The target is a bacterial PTS EIIA type-2 domain-containing protein, from a family involved in sugar uptake. Its site consists of helices and neighboring loops, with a histidine contributed by a strand.

Target sequence: MKINDLLLKDAMIMDLQATDKKGAIDEMVAKLYEVGRISDIAVYKEGILAREAQTSTGLGDGIAMPHAKNQAVNEATVLFAKSKTGVDYEALDGQPTYLFFMIAAPEGANDTHLQALAALSRLLIDPEFVEKLKKAPTADAVQQLFAEAEVTKKRTDRCHNYRVSE

The starting design, a 63-residue minibinder that meets the site with two helices: DKDEKKYKLIIRILENIADLFEKMVKIFKRRGKGNEKEIKKLEKKLIKIFKIFIRELIDILNQ

This is the structural model for those sequences.
Amino acid sequence: MKINDLLLKDAMIMDLQATDKKGAIDEMVAKLYEVGRISDIAVYKEGILAREAQTSTGLGDGIAMPHAKNQAVNEATVLFAKSKTGVDYEALDGQPTYLFFMIAAPEGANDTHLQALAALSRLLIDPEFVEKLKKAPTADAVQQLFAEAEVTKKRTDRCHNYRVSE
Amino acid sequence: DKDEKKYKLIIRILENIADLFEKMVKIFKRRGKGNEKEIKKLEKKLIKIFKIFIRELIDILNQ
């Protein structure tokens, strides 16, 4: 599964305004509603808050992956948000959070939900990729980074001497 | 059918965990020895990712 299939360009927040955890969640959930990916702000927000209370979604290095499967989700979506100033996301290490990937999946869409978590986790563990994301100035640049990362894995698996399309 | 879907999700989680271990090994090999602070930061990130997948597995097993 390609992250760009779920990464809705029109939902990207390139300058997240919130400065704390509640505000960041509110702003991201409101954006998902604005673009028609969730049908109910309160229902989806409740799901996010319940998941955050059970399991930290902060990865460290200024990244968080808030996520929920929920009946208010119309279509599986990954929302990217970037904070220029940092968000007090209540990380245990006291560090601000700058990059957010909110993963919304319909109720019962377990395979899509897991695949999104897995695909993001494989990329976000790589500090070189994270630094590129922190420097990306536009939604188009973010999309290009994910496209390149997925093509690079394909090349490594396939070719030594010949680099032709399949 | 409900049990079949559950087994497929469990296998998917285990495959994702294995893939993360492979990625981690490649990252550690690429970095080599010597940058203890960067290695510790990577270890902490990996632990948090595994906790997310373990939480998903627990949820499936309790269905």

Every structure and outcome here reflects a computed picture of the interface rather than a measurement. Mutated positions always belong to the binder, and the residues they touch belong to the target.

What does E to A at position 56 do, given that E56 rests against target L114 and L117? Predicted affinity decreases, and the starting design stays. The variant cannot be placed reliably, which suggests that alanine is too short to supply the packing that glutamate provides.

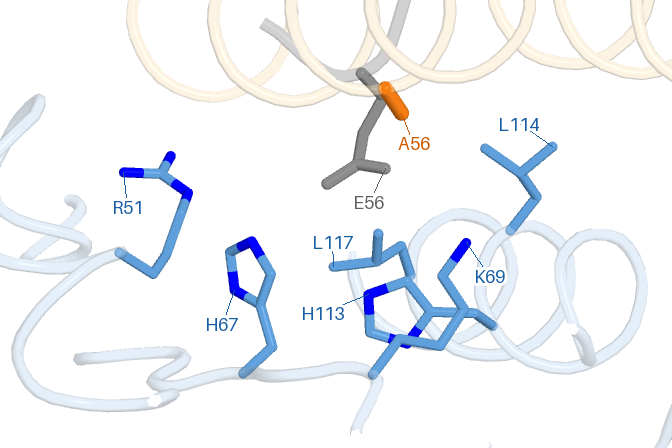
E to A at position 56 near target L114 and L117, with the old side chain gray, the new one orange and target residues blue. Here and below, any dashes link polar atoms that lie close in one sampled model; the text follows the consensus of the predictions, so the two can differ.

How about R to L at position 55, where arginine only grazes target Q54 and T55? The mutation is predicted to be advantageous and gives the best design so far. Leucine settles against target R51, Q54 and T55, probably gaining packing while removing a positive charge near R51.

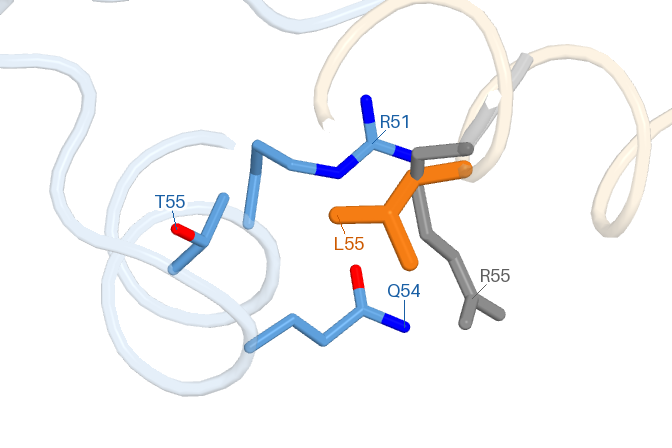
R to L at position 55, beside target R51, Q54 and T55.

What happens with L to Y at position 9 and R to A at position 31? L9 contacts target N110, D111 and L114, while R31 brushes P127 and E128. This is expected to be a far weaker binder and is dropped. No dependable pose emerges. Tyrosine may crowd its neighbors, but the trial does not separate the two mutations.

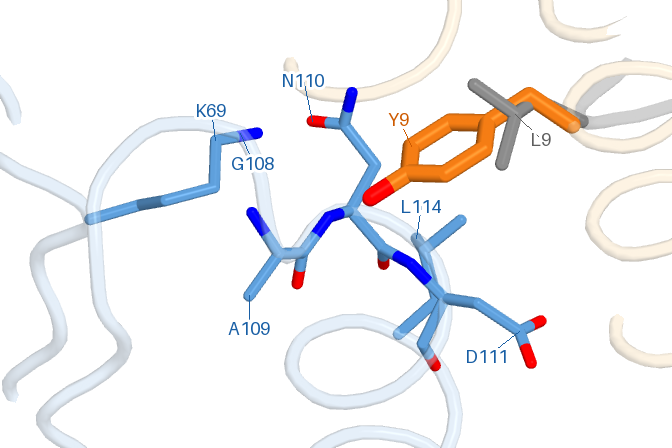
L to Y at position 9, overlaid on the earlier pose near target N110, D111 and L114.

What follows from R to E at position 12, R to I at 31, L to A at 42 and E to K at 56? R12 pairs with target D111, R31 skims P127 and E128, and L42 touches I125 and P127. E56 now pairs with R51, hydrogen-bonds to H113 and contacts L114 and L117. Predicted affinity decreases sharply, so none is kept. The binder's placement is uncertain, though both charge reversals plausibly turn attraction into repulsion.

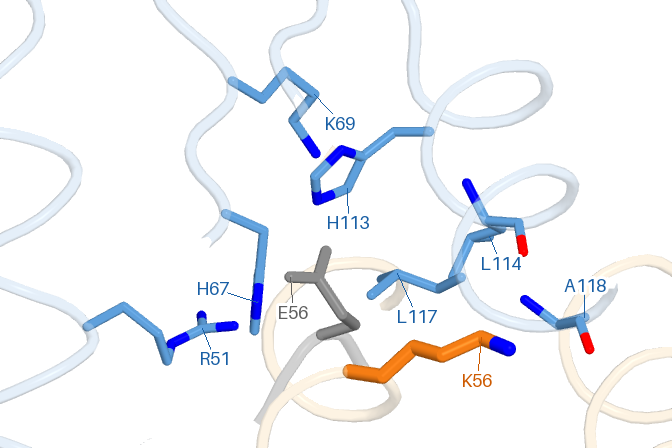
E to K at position 56, overlaid on the earlier pose near target R51, H113 and L117.

How does the design respond to R to N at position 12 with I to P at position 49? R12 forms a salt bridge with target D111, and I49 lies against L59 and S121. The pair is predicted to be severely damaging and is discarded. There is no trustworthy pose to inspect, but proline likely disrupts the second helix, and asparagine cannot keep the salt bridge.

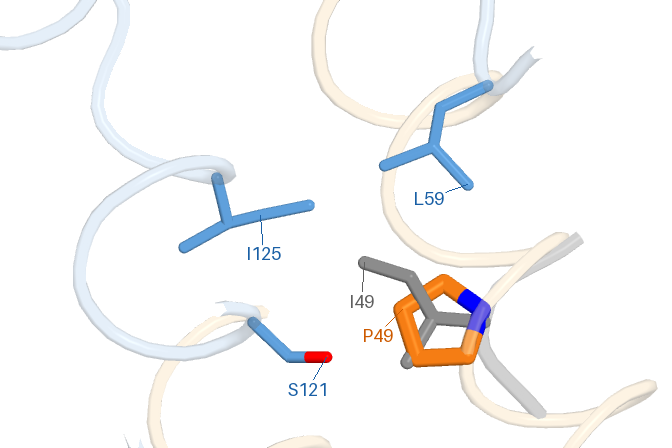
I to P at position 49, overlaid on the earlier pose near target L59, S121 and I125.

What about I to V at position 13 and L to E at position 55? I13 touches target L114, and L55 meets R51, Q54 and T55. Predicted affinity decreases, leaving the best design so far unchanged. Valine still reaches L114, whereas glutamate hardly engages its neighbors, so lost packing at position 55 is the likelier cause.

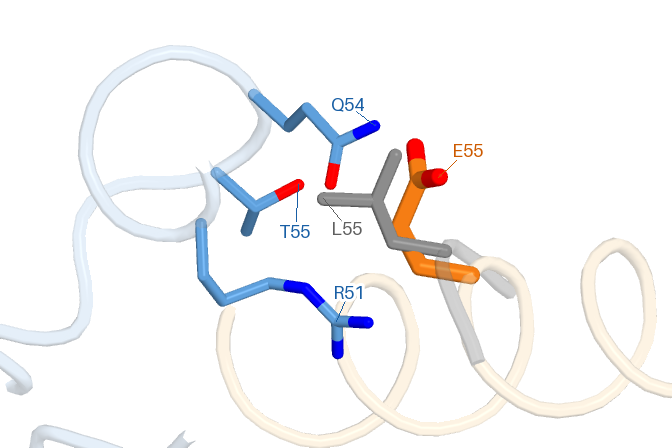
L to E at position 55, beside target R51, Q54 and T55.

Where do K to R at position 8, I to V at 13, N to I at 16 and K to V at 48 lead? K8 has no lasting contact, I13 touches target L114, and N16 touches A118. K48 hydrogen-bonds to T55 and the S56 backbone while leaning on S56 and L59. Predicted affinity increases, and all four carry forward. R8 stays free and V13 keeps L114, while I16 spans L114 and A118 and V48 nestles against T57, L59 and L92. Binder D19 also gains a salt bridge with target R122. Better nonpolar coverage may explain the result, though no single mutation can take the credit.

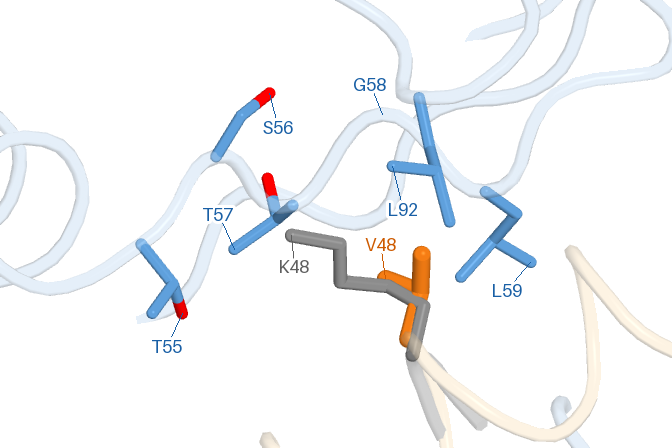
K to V at position 48, among target T55, S56, T57, L59 and L92.

What comes of D to N at position 19 and L to F at position 55? D19 pairs with target R122, and L55 currently rests on Q54. The variant is expected to be a weaker binder and is set aside. N19 makes only a backbone hydrogen bond to R122, while F55 contacts R51, Q54 and T55. The lost salt bridge may outweigh anything the ring adds.

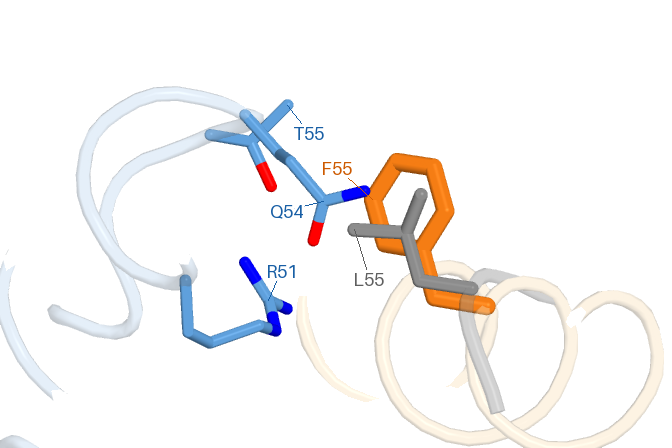
L to F at position 55, beside target R51, Q54 and T55.

How do R to M at position 12 and R to L at position 31 fare? These arginines form salt bridges with target D111 and E128, respectively. The pair is predicted to be advantageous and joins the best design so far. M12 lies against D111 and L114, and L31 just brushes P127. Binder R8 takes over the pairing with D111, and binder K41 pairs with target D61, so the design seems to gain packing while making up its lost charge pairs elsewhere.

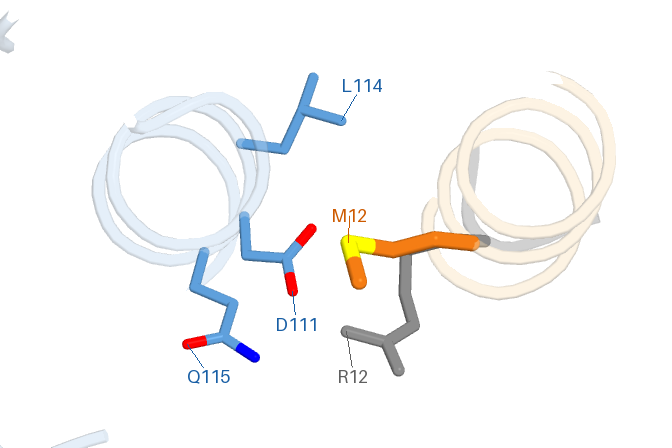
R to M at position 12, near target D111, L114 and Q115.

What if M to R at position 12 comes with D to Y at 19, V to S at 48 and K to Q at 51? M12 touches target D111 and L114, D19 pairs with R122, V48 contacts T57, G58, L59 and L92, and K51 meets T55. Predicted affinity decreases greatly, and the set is rejected. R12 reclaims D111 as binder R8 loses it, and Y19 leans on R122 without a salt bridge. S48 keeps only L59, hydrogen-bonding to its backbone, and Q51 grazes T55 and L92. Several losses probably add up.

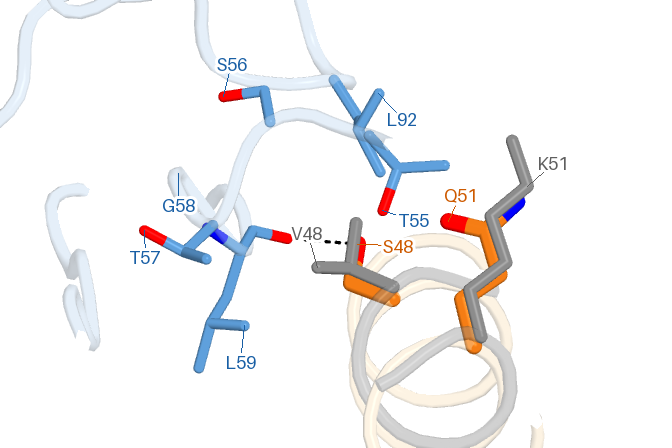
V to S at position 48 and K to Q at position 51, near target T55, L59 and L92.

Does K to R at position 41 matter, when K41 already pairs with target D61? Predicted affinity is about the same, so lysine stays. Arginine makes the same salt bridge, suggesting that either positive side chain serves.

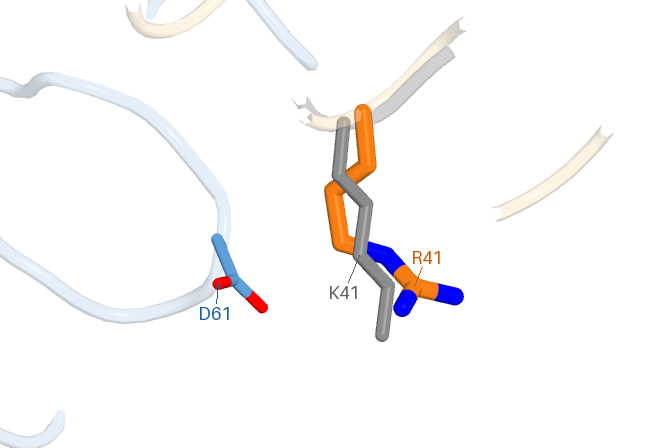
K to R at position 41, beside target D61.

And I to L at position 49, which sits against target L59 and S121? It is predicted to be tolerated, without a gain, and is not adopted. Leucine touches the same residues, as seems reasonable for a nonpolar side chain of equal size.

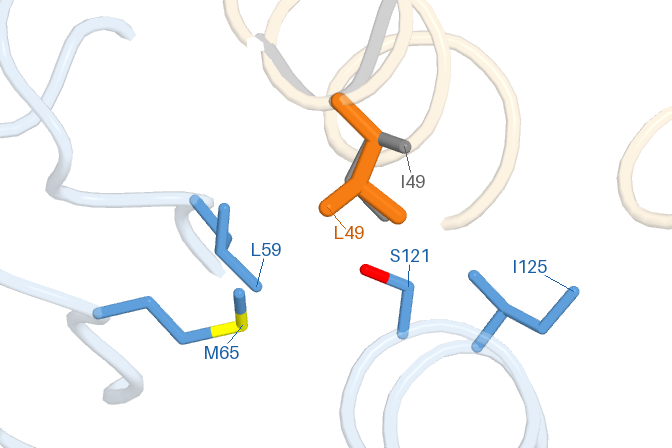
I to L at position 49, near target L59, M65 and S121.

What is the effect of I to V at position 60, where isoleucine scarcely reaches target L114? Predicted affinity hardly moves, and isoleucine remains. Valine has no persistent contact, so this position probably contributes little to the interface.

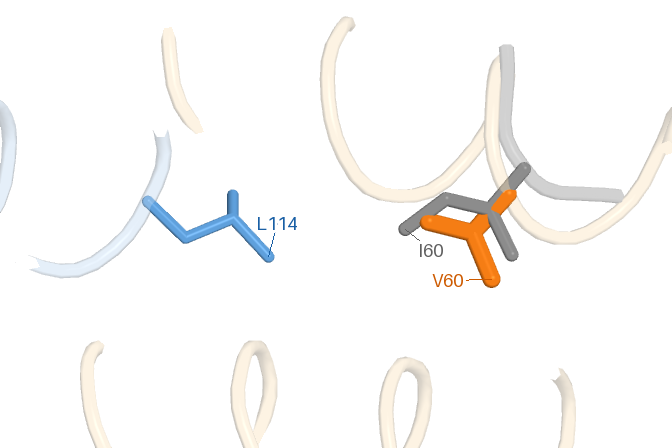
I to V at position 60, near target L114.

What does K to R at position 23 do alongside I to L at position 49? K23 rests on target R122 and I125, and I49 on L59 and S121. The variant is expected to bind about equally well and is not kept. L49 preserves its contacts, while R23 touches R122 and brings its positive charge close to target R122 and K153, apparently at little net cost.

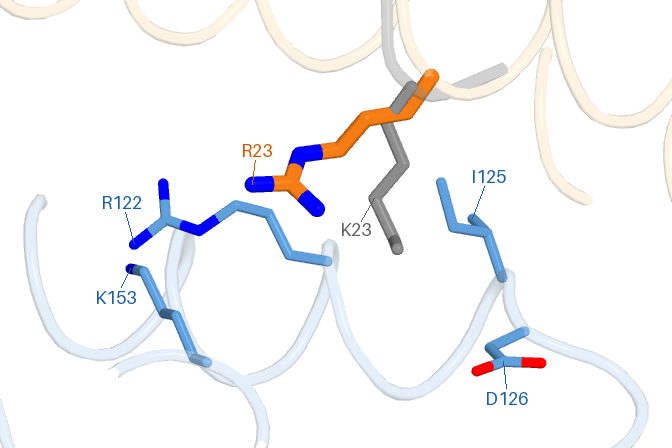
K to R at position 23, near target R122, I125 and K153.

How about I to Y at position 16, R to Y at 30, K to T at 45 and D to Q at 59? I16 contacts target L114 and A118, R30 pairs with D126, and binder D59 pairs with R51. K45 touches target L59, pairs with D61 and hydrogen-bonds to the L124 backbone. The combination is predicted to be highly damaging and is dropped. Y16 adds contact with Q115, but Y30 only skims E128, Q59 only skims Q54, and T45 just hydrogen-bonds to the L59 backbone. Losing these salt bridges together is a likely cause.

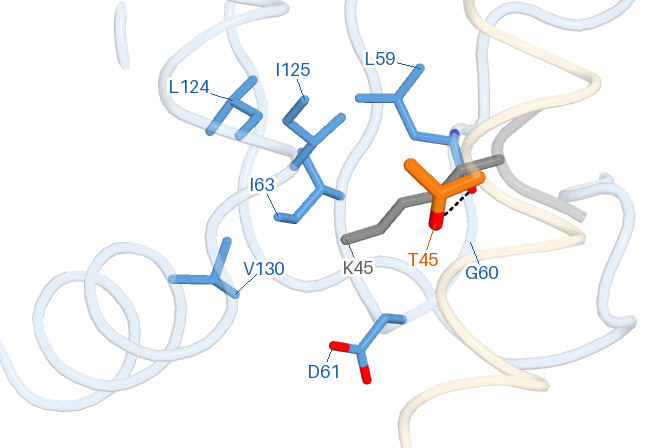
K to T at position 45, among target L59, D61, L124 and I125.

What changes with K to F at position 23, where lysine lies along target R122 and I125? The mutation is predicted to be tolerated, with no clear benefit, so lysine stays. Phenylalanine meets the same residues, hinting that this position does not depend on charge.

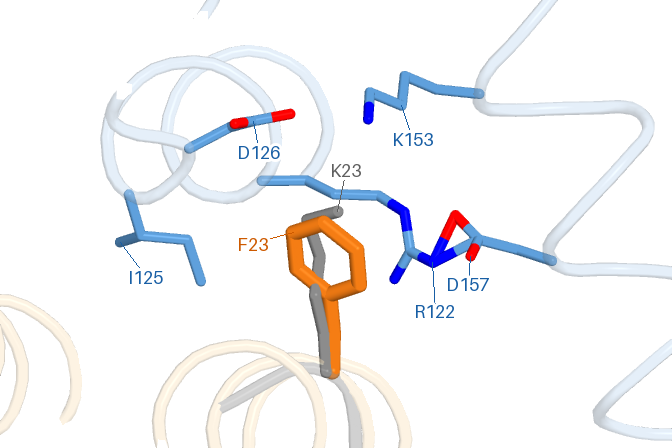
K to F at position 23, near target R122, I125 and D126.

What do L to Q at position 9 and F to K at position 28 bring? L9 now touches target N110, and F28 has no stable partner. This is expected to be a stronger binder and becomes the best design so far. Q9 keeps that contact and hydrogen-bonds to N110 and D111, which plausibly suits this polar patch. K28 makes no lasting contact either, although an indirect contribution cannot be excluded.

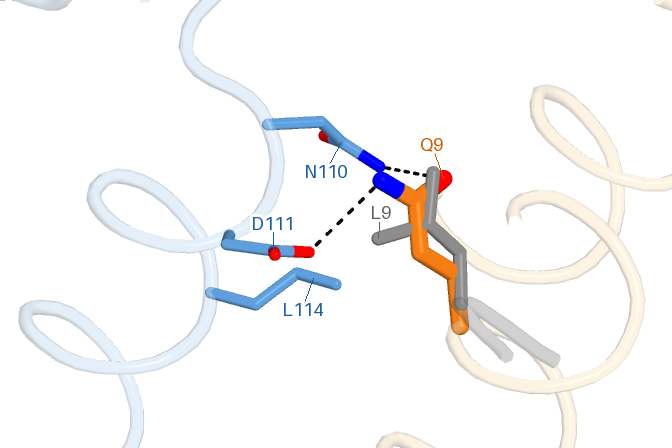
L to Q at position 9, near target N110, D111 and L114.

In this new background, how do K to R at position 23 and I to L at position 49 behave? K23 touches target I125 and the like-charged R122, and I49 touches L59 and S121. Predicted affinity is essentially unchanged, and neither is retained. R23 adds a salt bridge to D126 and a hydrogen bond to the R122 backbone, and L49 also reaches I125. These added contacts do not explain the flat outcome.

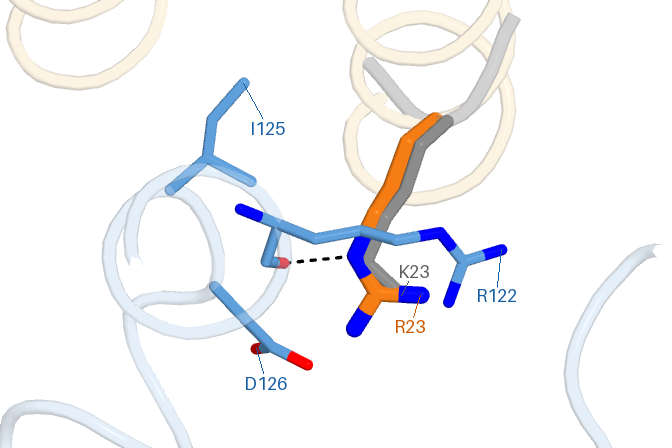
K to R at position 23, beside target R122, I125 and D126.

What results from E to F at position 22, R to I at 30, I to A at 52 and F to A at 53? E22 has no regular contact, R30 pairs with target D126 and E128, I52 touches H67 and L117, and F53 covers L117 and A118. Predicted affinity decreases steeply, and the set is discarded. The binder has no reliable placement. The alanines probably hollow out the nonpolar center, though the lost salt bridges may matter too.

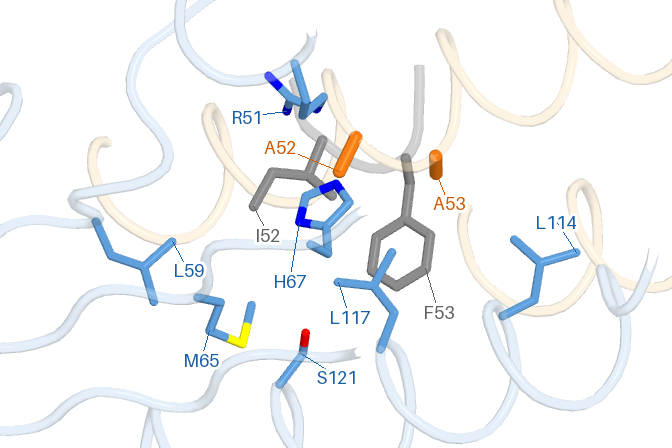
I to A at position 52 and F to A at position 53, overlaid on the earlier pose near target H67, L114 and L117.

The overall best design carries K to R at position 8, L to Q at 9, R to M at 12, I to V at 13, N to I at 16, F to K at 28, R to L at 31, K to V at 48 and R to L at 55. Its interface is modelled with confidence, and it is expected to be a far stronger binder than the start.

Final sequence: DKDEKKYRQIIMVLEIIADLFEKMVKIKKRLGKGNEKEIKKLEKKLIVIFKIFILELIDILNQ

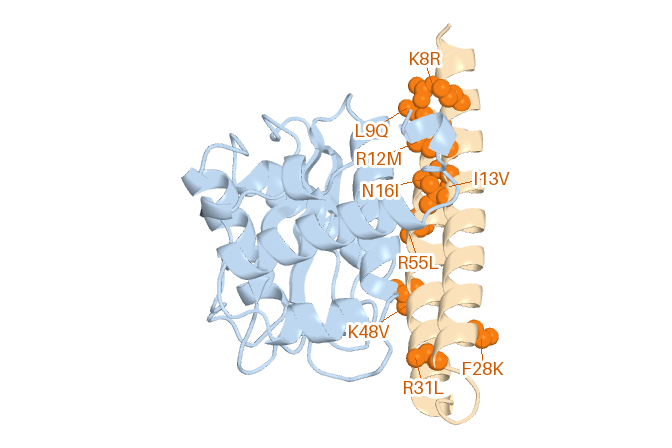
The final complex, with the target pale blue, the binder pale orange and side chains that differ from the start as orange spheres.

So what does this target want from a binder? The predictions favor a nonpolar center: binder M12, V13 and I16 around target L114, binder I52 and F53 over L117, and binder L20 and I49 against S121. Binder I27 and L42 cover target I125. Modest aliphatic side chains are also favored at position 48, facing target L59 and L92, and at position 55, facing Q54, where leucine is the only gain isolated by a single mutation.

Around that center, the predictions favor matched polar partners: binder R8 and Q9 at target D111 and N110, binder D19 at R122, binder R30 at D126 and E128, and binder K45 at D61. Binder E56 supplies both packing and a hydrogen bond to target H113. Positions 23, 41 and 60 appear more forgiving. The predictions argue against shortening position 56 to alanine and, less certainly because those mutations come in groups, against proline in the second helix, charge reversals at 12 and 56, tyrosine at 9, alanines at 52 and 53, and removing salt bridges without replacing them.